Engineer: The binder, an antibody Fv, covers a patch of exposed aromatic rings and charged loops on an iron-binding CDGSH-type zinc finger domain protein.

The target sequence is MEYSEAEKPPTIQIVAEGPYFVTGGIELEDTERGKGASFEHYALCRCGHSQNKPFCDGKHKQANFADPGVF

The starting binder is VH: EVQLVQSGAEVKKPGDSLKISCKGSGYNFTYSDIGWVRQKPGKGLEWMGIIAAGNSEARYSPSSLGQVSISVDKSISTAYLQWSSLKASDTAMYYCARRVFIPSGNDFTYILRYWGQGTLVTVSS VL: QSVLTQPPSVSAAPGQKVTISCSGSNSDLEDYFFSWYQQLPETAPKLLIYEDSKRPSGIPDRFSGSKSGTSATLGITGLQTGDEADYYCGTFDLTLQEFVFGTGTKVTVL

Predicted structure:
């Protein structure tokens, strides 16, 4: 058991018709700077239409993004 | 019970440095985002910025960038707001607040769920 | 920068209803959720409403929220003297990655 400081393991949830929800403070690294803001819980664009990539800004709704996110 | 407890009121002069604190308890501080909100006398609430306690990465509002420093010390579950040189216009009440992610179907938002009691900073000649 | 405009003040007698509007000009606000914060005199703000209309535990149902387009509304029924406070709407601007507060409304109980 390697996650002694976390109440639950970090996860990336694929949300049907929506973004990836990232939980657990997973570090998000910008390759140019080597670091970026890595908050406890955030959302990443899956639809490709965000005006603030890599973060979700809700544009998946306007785009009528249709992907169940199952594999 | 989640609590944010801030350091006591400060009376300072222009040019003084200052570091005020916000200590979190009742939850795993490493997994928290702590925002800072300013309220100048008689004015409304103004967002200053936020820090991710886990990796010490801060993001500043345009009005706060270059004016203050936001930091954390995870070992004592404490976030800080710091000035190197105070101005009279920095006189305000300063609140820390824990930002919480709220999922809603295929959408989401953030809220400021838990608030510290505030730290009054008075800067006068 | 984004501005959420609220009336500066509203007032009513005990037992009456007041409503507080919160509006912005940015069309992206149609897709955002609003929260409401109560600031009693000499105290920190407290979350009152989130996700436009939901109440956290401990908030009485005489506080209500709704949203239409880019405008949010807080309603207070059965107004009590203990409701005299400043009320702020807020949203998280997903493009700027910043929290945005409304201008604030003072509620006075006559």
């Amino acid at each position: 058991m390697e996650y002694s400081e976390a109440e639950k393991p970090p996860t990336i949830q694929i949300v049907a018709e929506g973004p990836y929800f990232v939980t657990g403070g997973i570090e998000l690294e910008d390759t140019e700077r080597g670091k970026g803001a890595s908050f406890e819980h955030y959302a990443l664009c899956r639809c490709g239409h965000s005006q603030n990539k890599p973060f979700c800004d809700g544009k998946h709704k306007q785009a009528n993004f249709a992907d169940p996110g199952v594999f | 019970e989640v609590q944010l407890v801030q350091s006591g009121a400060e009376v300072k002069k222009p040019g003084d440095s200052l570091k005020i604190s916000c200590k979190g308890s009742g939850y795993n501080f490493t997994y928290s985002d702590i925002g800072w909100v300013r309220q100048k006398p008689g004015k409304g609430l103004e967002w200053m910025g936020i820090i991710a306690a886990g990796n010490s990465e801060a993001r500043y509002s345009p009005s706060s960038l270059g004016q203050v420093s936001i930091s954390v010390d995870k070992s004592i579950s404490t976030a800080y707001l710091q000035w190197s040189s105070l101005k009279a216009s920095d006189t305000a009440m300063y609140y820390c607040a824990r930002r919480v992610f709220i999922p809603s179907g295929n959408d989401f938002t953030y809220i400021l769920r838990y608030w510290g009691q505030g730290t009054l900073v008075t800067v006068s000649s | 920068q984004s501005v959420l405009t609220q009336p500066p003040s509203v007032s009513a007698a005990p037992g009456q209803k007041v409503t507080i509007s919160c509006s912005g000009s940015n069309s992206d606000l149609e897709d955002y959720f609003f929260s409401w914060y109560q600031q009693l005199p000499e105290t920190a703000p407290k979350l009152l409403i989130y996700e436009d209309s939901k109440r956290p535990s401990g908030i009485p149902d005489r506080f209500s929220g709704s949203k239409s387009g880019t405008s949010a509304t807080l309603g207070i029924t059965g107004l009590q003297t203990g409701d005299e406070a400043d009320y702020y709407c807020g949203t998280f601007d997903l493009t700027l990655q910043e929290f945005v507060f409304g201008t604030g409304t003072k509620v006075t109980v006559l």

Analyst: Every structure and binding effect here is computed, not measured. Numbering runs sequentially along each chain, and residues not marked heavy or light belong to the target. At the start, the heavy chain covers F21 and F39 through A43, while the light chain meets N52, D57, K59, K61 and Q62.

Engineer: Heavy N28 grazes E5, and heavy I50 rests on F39. Does a variant with heavy N28→P and I50→P outperform the starting baseline?

Analyst: No, they are predicted to perform alike. Both prolines keep those contacts, so a smaller nonpolar side chain seems adequate against F39.

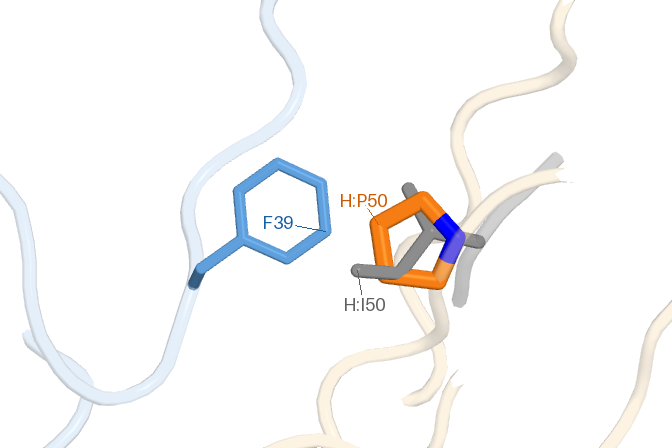
Heavy I50→P beside F39, with the old side chain gray, the new one orange and target residues blue. The close-ups each come from a single predicted structure, whose polar contacts are dashed; the text follows the consensus of the predictions, so the two can differ.

Engineer: Heavy R98 forms a salt bridge with E40, and heavy F101 lies against F21, H41 and Y42. Suppose we introduce heavy R98→S and F101→T?

Analyst: Predicted binding weakens greatly, and the binder has no reliable placement. Losing a charge pair and a large ring together could explain it, but their shares are unknown.

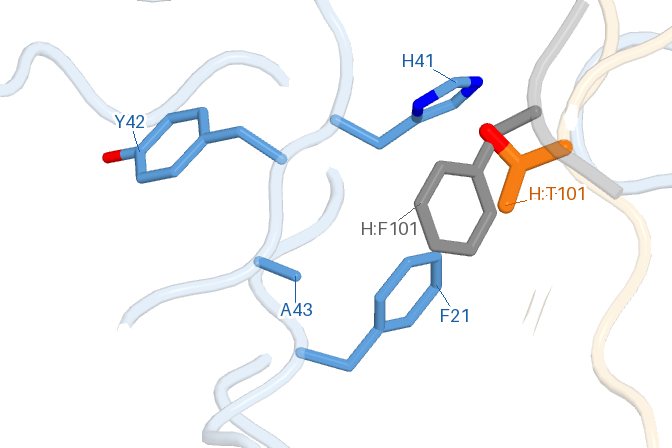
Heavy F101→T with F21, H41, Y42 and A43.

Engineer: Heavy R113 has no lasting target contact. Is heavy R113→E worth synthesizing for tighter binding?

Analyst: Probably not; predicted binding looks unchanged. The glutamate finds no partner either. The bridge from heavy R98 to E40 disappears, so it seems dispensable.

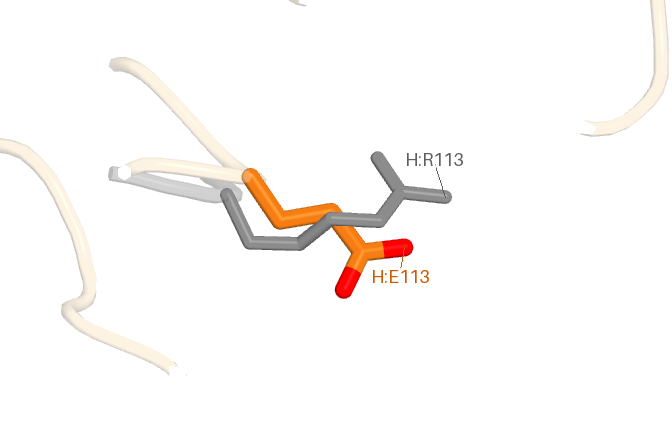
Heavy R113→E, with no target residue near enough to draw.

Engineer: Heavy N55 touches S38, and light D31 hydrogen-bonds with K61 and Q62. Do heavy N55→R, heavy R113→E and light D31→L together gain or lose affinity?

Analyst: They gain predicted affinity and become the baseline. Heavy R55 reaches E27 for a salt bridge, while light L31 lies along K59, K61 and Q62, keeping the backbone bond to K61. Lysine's long carbon stem can suit a leucine. Heavy E113 still lacks contacts and was neutral alone, so the other two probably matter more.

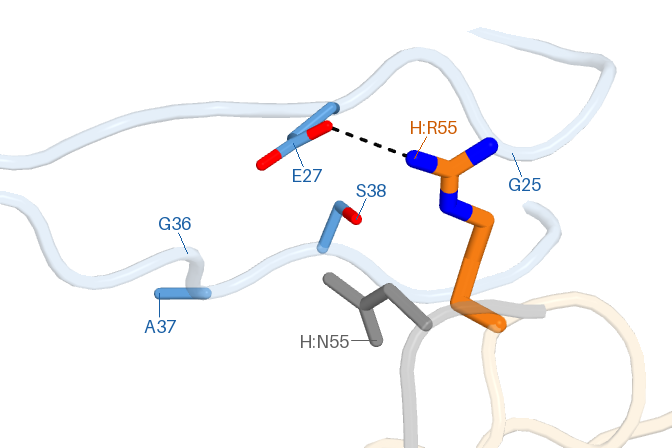
Heavy N55→R with G25, E27, G36, A37 and S38.

Engineer: Heavy E57 contacts G36, A37 and S38, and light T95 bonds to N52 through its backbone. Are heavy E57→R, heavy E113→R and light T95→V expected to increase affinity?

Analyst: No change is expected, so the baseline stays. Heavy R57 pairs with E27, heavy R113 pairs with E2, and light V95 meets D57. These gains may only offset the hydrogen bonds heavy E57 gives up.

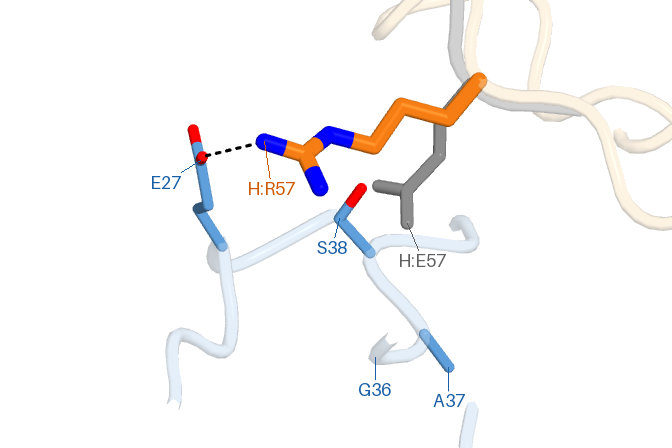
Heavy E57→R with E27, G36, A37 and S38.

Engineer: Heavy I51 only brushes F39, as heavy G105 does V15. Do heavy I51→W and G105→D outperform the baseline?

Analyst: No, the variant is predicted to underperform. Neither adds a contact, the binder shifts, and heavy N106 loses its bond to the E17 backbone. Added bulk or the loss of glycine's flexibility may disturb the loops.

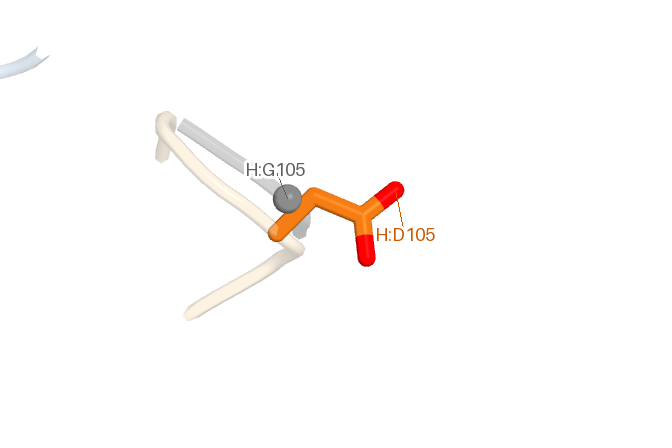
Heavy G105→D, with no target residue within drawing range.

Engineer: Heavy A52 sits on F39, heavy Y110 bonds to the H41 backbone, and light Y32 skims D57. What happens with heavy A52→I, heavy Y110→W and light Y32→A?

Analyst: Binding is predicted to fall sharply. Heavy I52 still meets F39, heavy W110 touches H41 without the bond, and light A32 loses contact. Neighboring contacts with F39, E40 and Y42 also go, suggesting that larger side chains crowd this stretch.

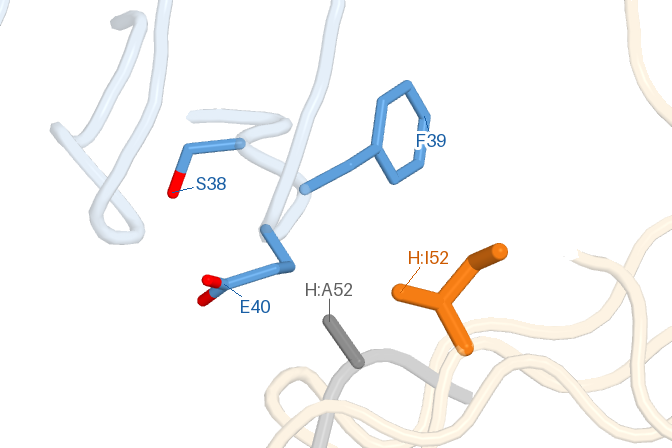
Heavy A52→I with S38, F39 and E40.

Engineer: Heavy N28 bonds to E5, heavy T30 grazes E40, and light L31 spans K59, K61 and Q62. Is a variant with heavy N28→L, heavy T30→Y and light L31→W worth making?

Analyst: No, it is predicted to bind worse. Heavy L28 moves to Y3, heavy Y30 finds no partner, and light W31 loses K59 and the K61 backbone bond. The extra hydrophobic bulk apparently fails to repay the lost bonds.

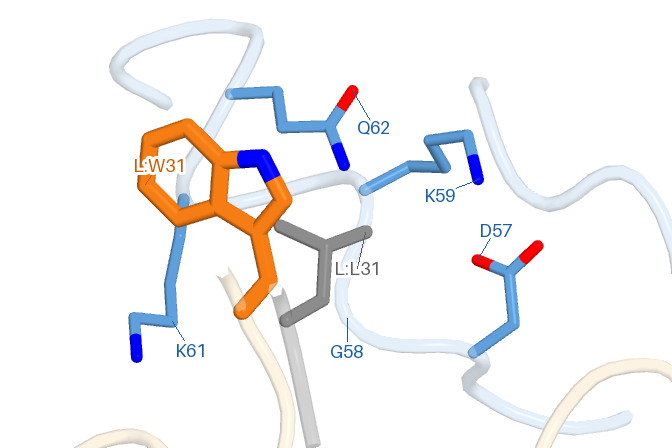
Light L31→W with D57, G58, K59, K61 and Q62.

Engineer: Heavy Y110 donates a hydrogen bond to the H41 backbone. Does heavy Y110→R gain or lose affinity?

Analyst: It loses predicted affinity. Arginine keeps that bond, but heavy D33 loses its own to the E40 backbone. A donor alone seems insufficient; tyrosine's shape and neutrality probably count too.

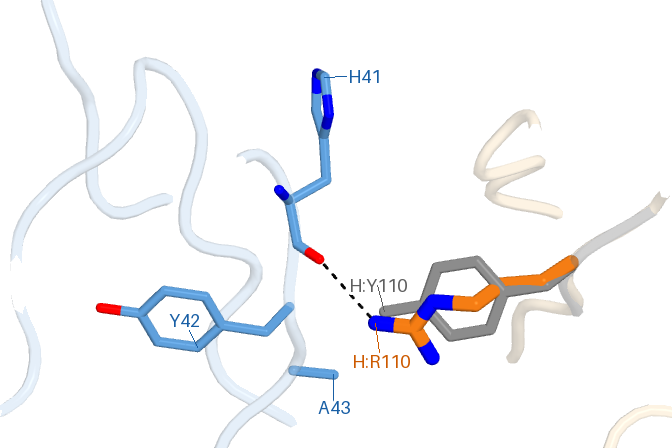
Heavy Y110→R with H41, Y42 and A43.

Engineer: Light T95 has its backbone bond to N52, and light Q97 sits at the fringe of N52 and F55. Should light T95→I and Q97→E increase affinity?

Analyst: Yes, an increase is expected, and both enter the baseline. Light I95 keeps the bond and adds packing on D57, while light E97 bonds to N52 and rests on F55. The pair seems to fit this loop more closely.

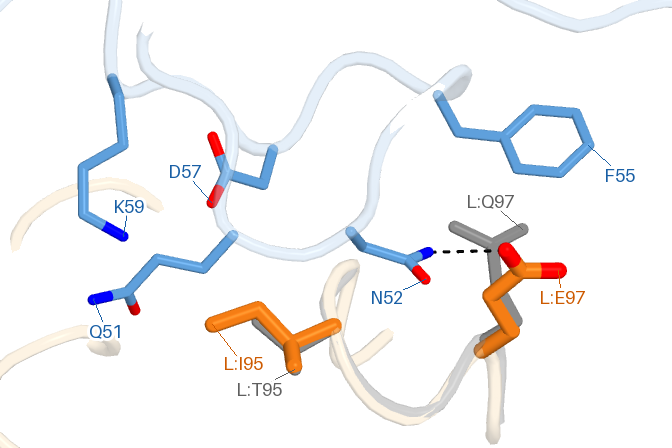
Light T95→I and Q97→E with Q51, N52, F55, D57 and K59.

Engineer: Heavy N28 now has no stable contact, heavy F101 covers F21, H41 and Y42, and heavy P103 meets F21. Do heavy N28→D, F101→A and P103→V outperform the baseline?

Analyst: No, they underperform in the prediction. Heavy D28 touches A6 and heavy V103 keeps F21, but heavy A101 cannot reach Y42. Reduced coverage of the aromatic patch is a plausible cause, though not an isolated one.

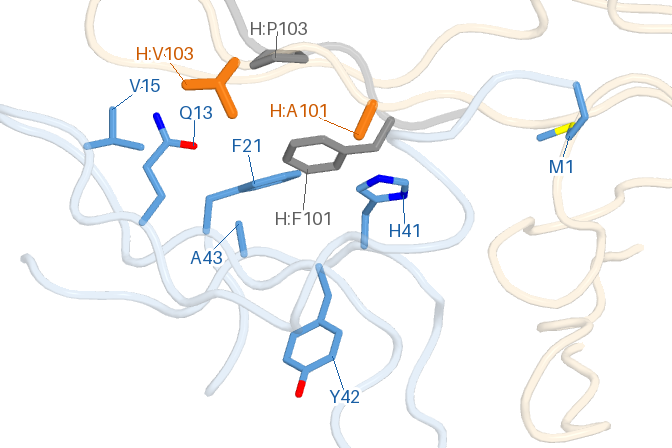
Heavy F101→A and P103→V with F21, H41, Y42 and nearby residues.

Engineer: Heavy R99 brushes F39 and H41, light L31 lines K59, K61 and Q62, and light F34 has no regular contact. Suppose we make heavy R99→Y, light L31→Y and light F34→V?

Analyst: Little change is predicted, and the baseline stands. The binder shifts, with heavy Y99 just reaching F39, light Y31 keeping only Q62, and light V34 out of contact. Light D28 loses its K59 salt bridge while heavy R98 regains E40, so the effects may cancel.

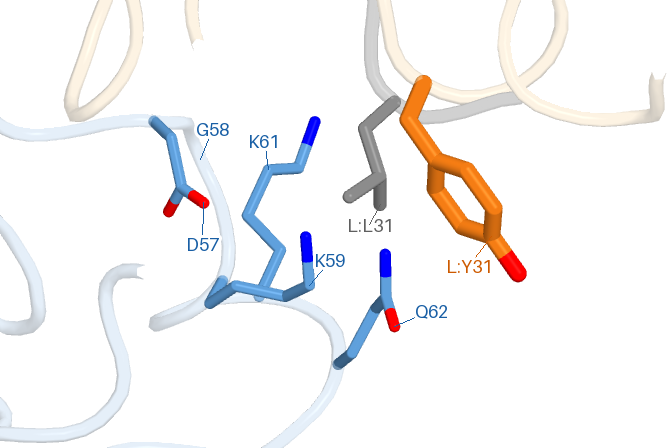
Light L31→Y with D57, G58, K59, K61 and Q62.

Engineer: Is heavy R99→Y worth making alone, replacing that glancing contact with F39 and H41?

Analyst: Yes, tighter binding is predicted, and it joins the baseline. Heavy Y99 packs against F39, and heavy Y31 gains a backbone bond to H41. A ring likely suits F39 better than a charge does, and the accompanying light changes apparently masked that benefit before.

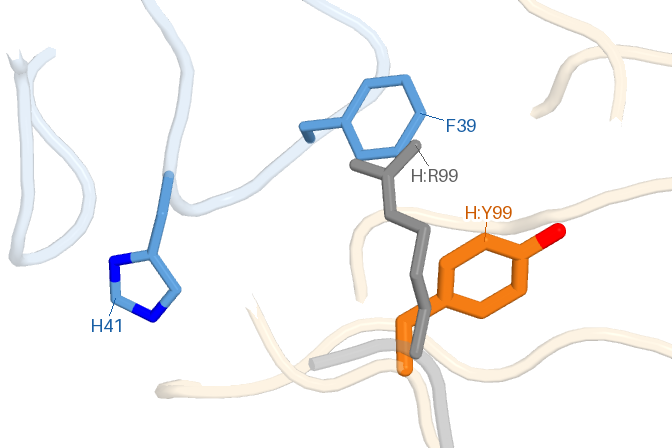
Heavy R99→Y with F39 and H41.

Engineer: Heavy R55 now bridges E27 and E40 and bonds to the F39 backbone, while heavy R59 skims S38. Do heavy R55→Y and R59→L gain or lose affinity?

Analyst: They lose predicted affinity. Heavy Y55 touches E27 but forms neither salt bridge, and heavy L59 loses contact. These two glutamates probably favor a positive partner.

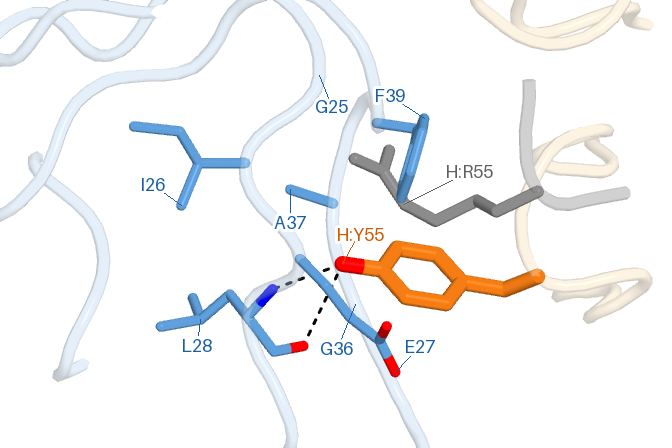
Heavy R55→Y with E27, F39 and nearby residues.

Engineer: Heavy Y31 contacts E7, G24 and H41, and the backbone of heavy G54 bonds to E40. Are heavy Y31→H and G54→D expected to raise affinity?

Analyst: No, a decrease is expected. Heavy H31 touches only E40, and heavy D54 trades the bond for a negative charge beside E40. Both repulsion and lost packing could contribute.

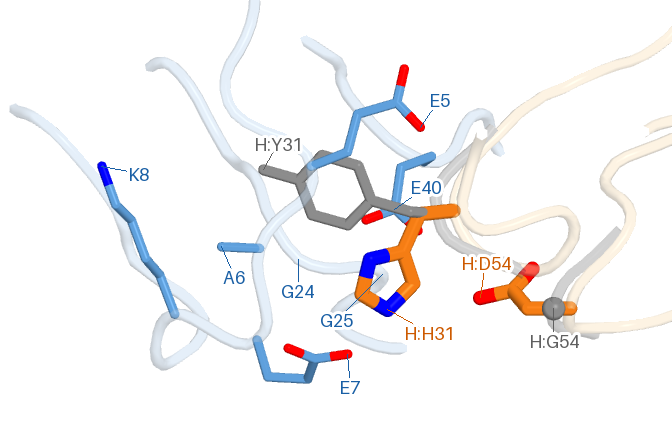
Heavy Y31→H and G54→D with E7, G24, E40 and nearby residues.

Engineer: Heavy R55 holds E27 and E40, and light I95 rests on Q51 and D57. Do heavy R55→N and light I95→V outperform the baseline?

Analyst: No, the prediction has them underperforming. Heavy N55 merely grazes S38, and light V95 keeps N52 and D57 but loses Q51. The missing salt bridges are again a likely cause, though the shorter valine may contribute.

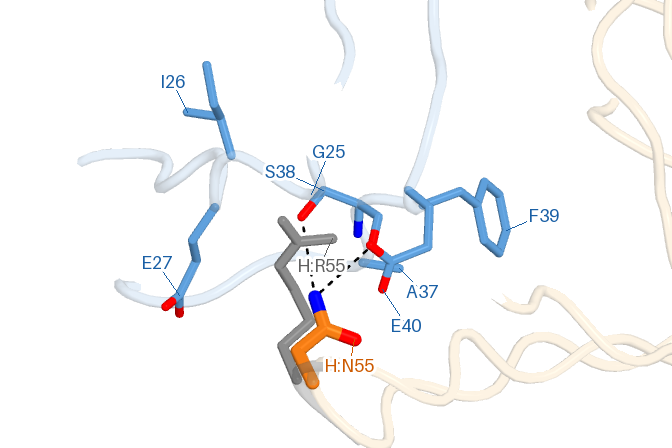
Heavy R55→N with E27, S38, F39, E40 and nearby residues.

Engineer: Heavy A58 hardly reaches S38, and light Y50, in the framework, touches M1. What would heavy A58→Y and light Y50→M do?

Analyst: Hardly anything, by prediction, so neither is kept. Heavy Y58 remains marginal and light M50 loses M1, suggesting these edge contacts count for little.

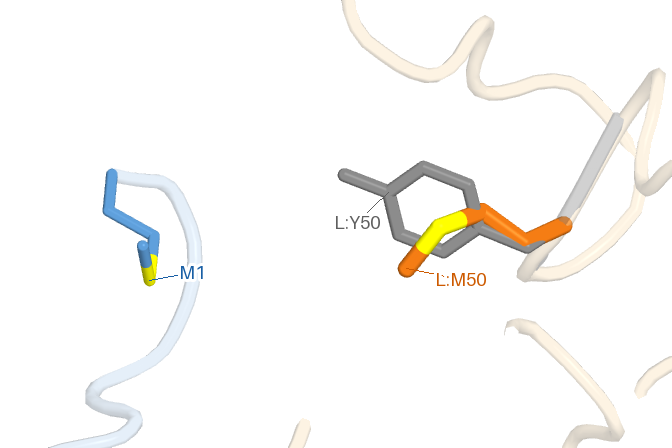
Light Y50→M with M1.

Engineer: Heavy Y110 packs on F39 and bonds to the H41 backbone, while light E97 engages N52 and F55. Are heavy Y110→F and light E97→W worth synthesizing?

Analyst: No, predicted binding is far worse. Heavy F110 touches H41 but lacks the bonding hydroxyl. Light W97 abandons N52 for F39 and Y42, and heavy Y31 loses contacts. Two missing hydrogen bonds and an intruding ring may together explain it.

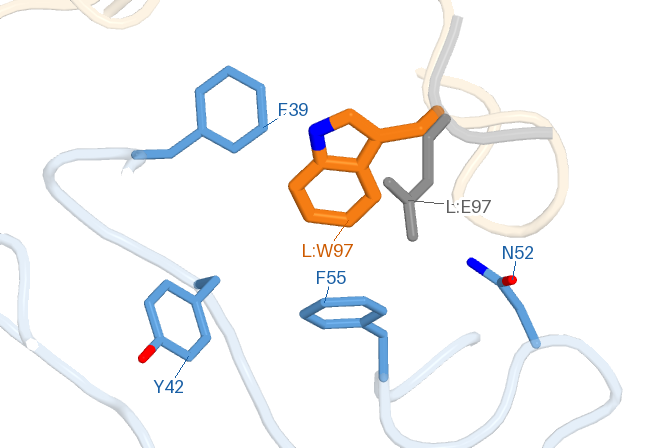
Light E97→W with F39, Y42, N52 and F55.

Engineer: Which design is best overall?

Analyst: The one with heavy N55→R, R99→Y and R113→E plus light D31→L, T95→I and Q97→E. It is predicted to bind far better than the start, with a confidently modelled interface.

Its sequence is VH: EVQLVQSGAEVKKPGDSLKISCKGSGYNFTYSDIGWVRQKPGKGLEWMGIIAAGRSEARYSPSSLGQVSISVDKSISTAYLQWSSLKASDTAMYYCARYVFIPSGNDFTYILEYWGQGTLVTVSS VL: QSVLTQPPSVSAAPGQKVTISCSGSNSDLELYFFSWYQQLPETAPKLLIYEDSKRPSGIPDRFSGSKSGTSATLGITGLQTGDEADYYCGTFDLILEEFVFGTGTKVTVL

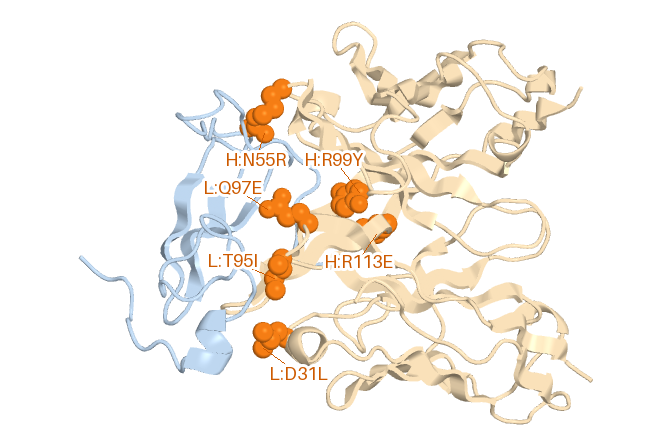
The final complex, target pale blue and binder pale orange, with changed side chains as orange spheres.

Engineer: What does this target want from a binder?

Analyst: The predictions favor rings on its aromatic center: heavy Y99 on F39, heavy F101 and F108 around F21, and heavy Y110 bonding to the H41 backbone. Tyrosine at heavy 99 and 110 has the clearest support, since each beats arginine in a single change.

Around that center, they favor arginine at heavy 55 for E27 and E40, aliphatic side chains at light 31 and 95, and glutamate at light 97 for N52. Heavy D107 and light D28, never varied, pair with K61 and K59.

They disfavor shrinking heavy F101, adding acid at heavy 54, enlarging heavy A52, and putting tryptophan at the positions tried, although all those lessons come from combined changes.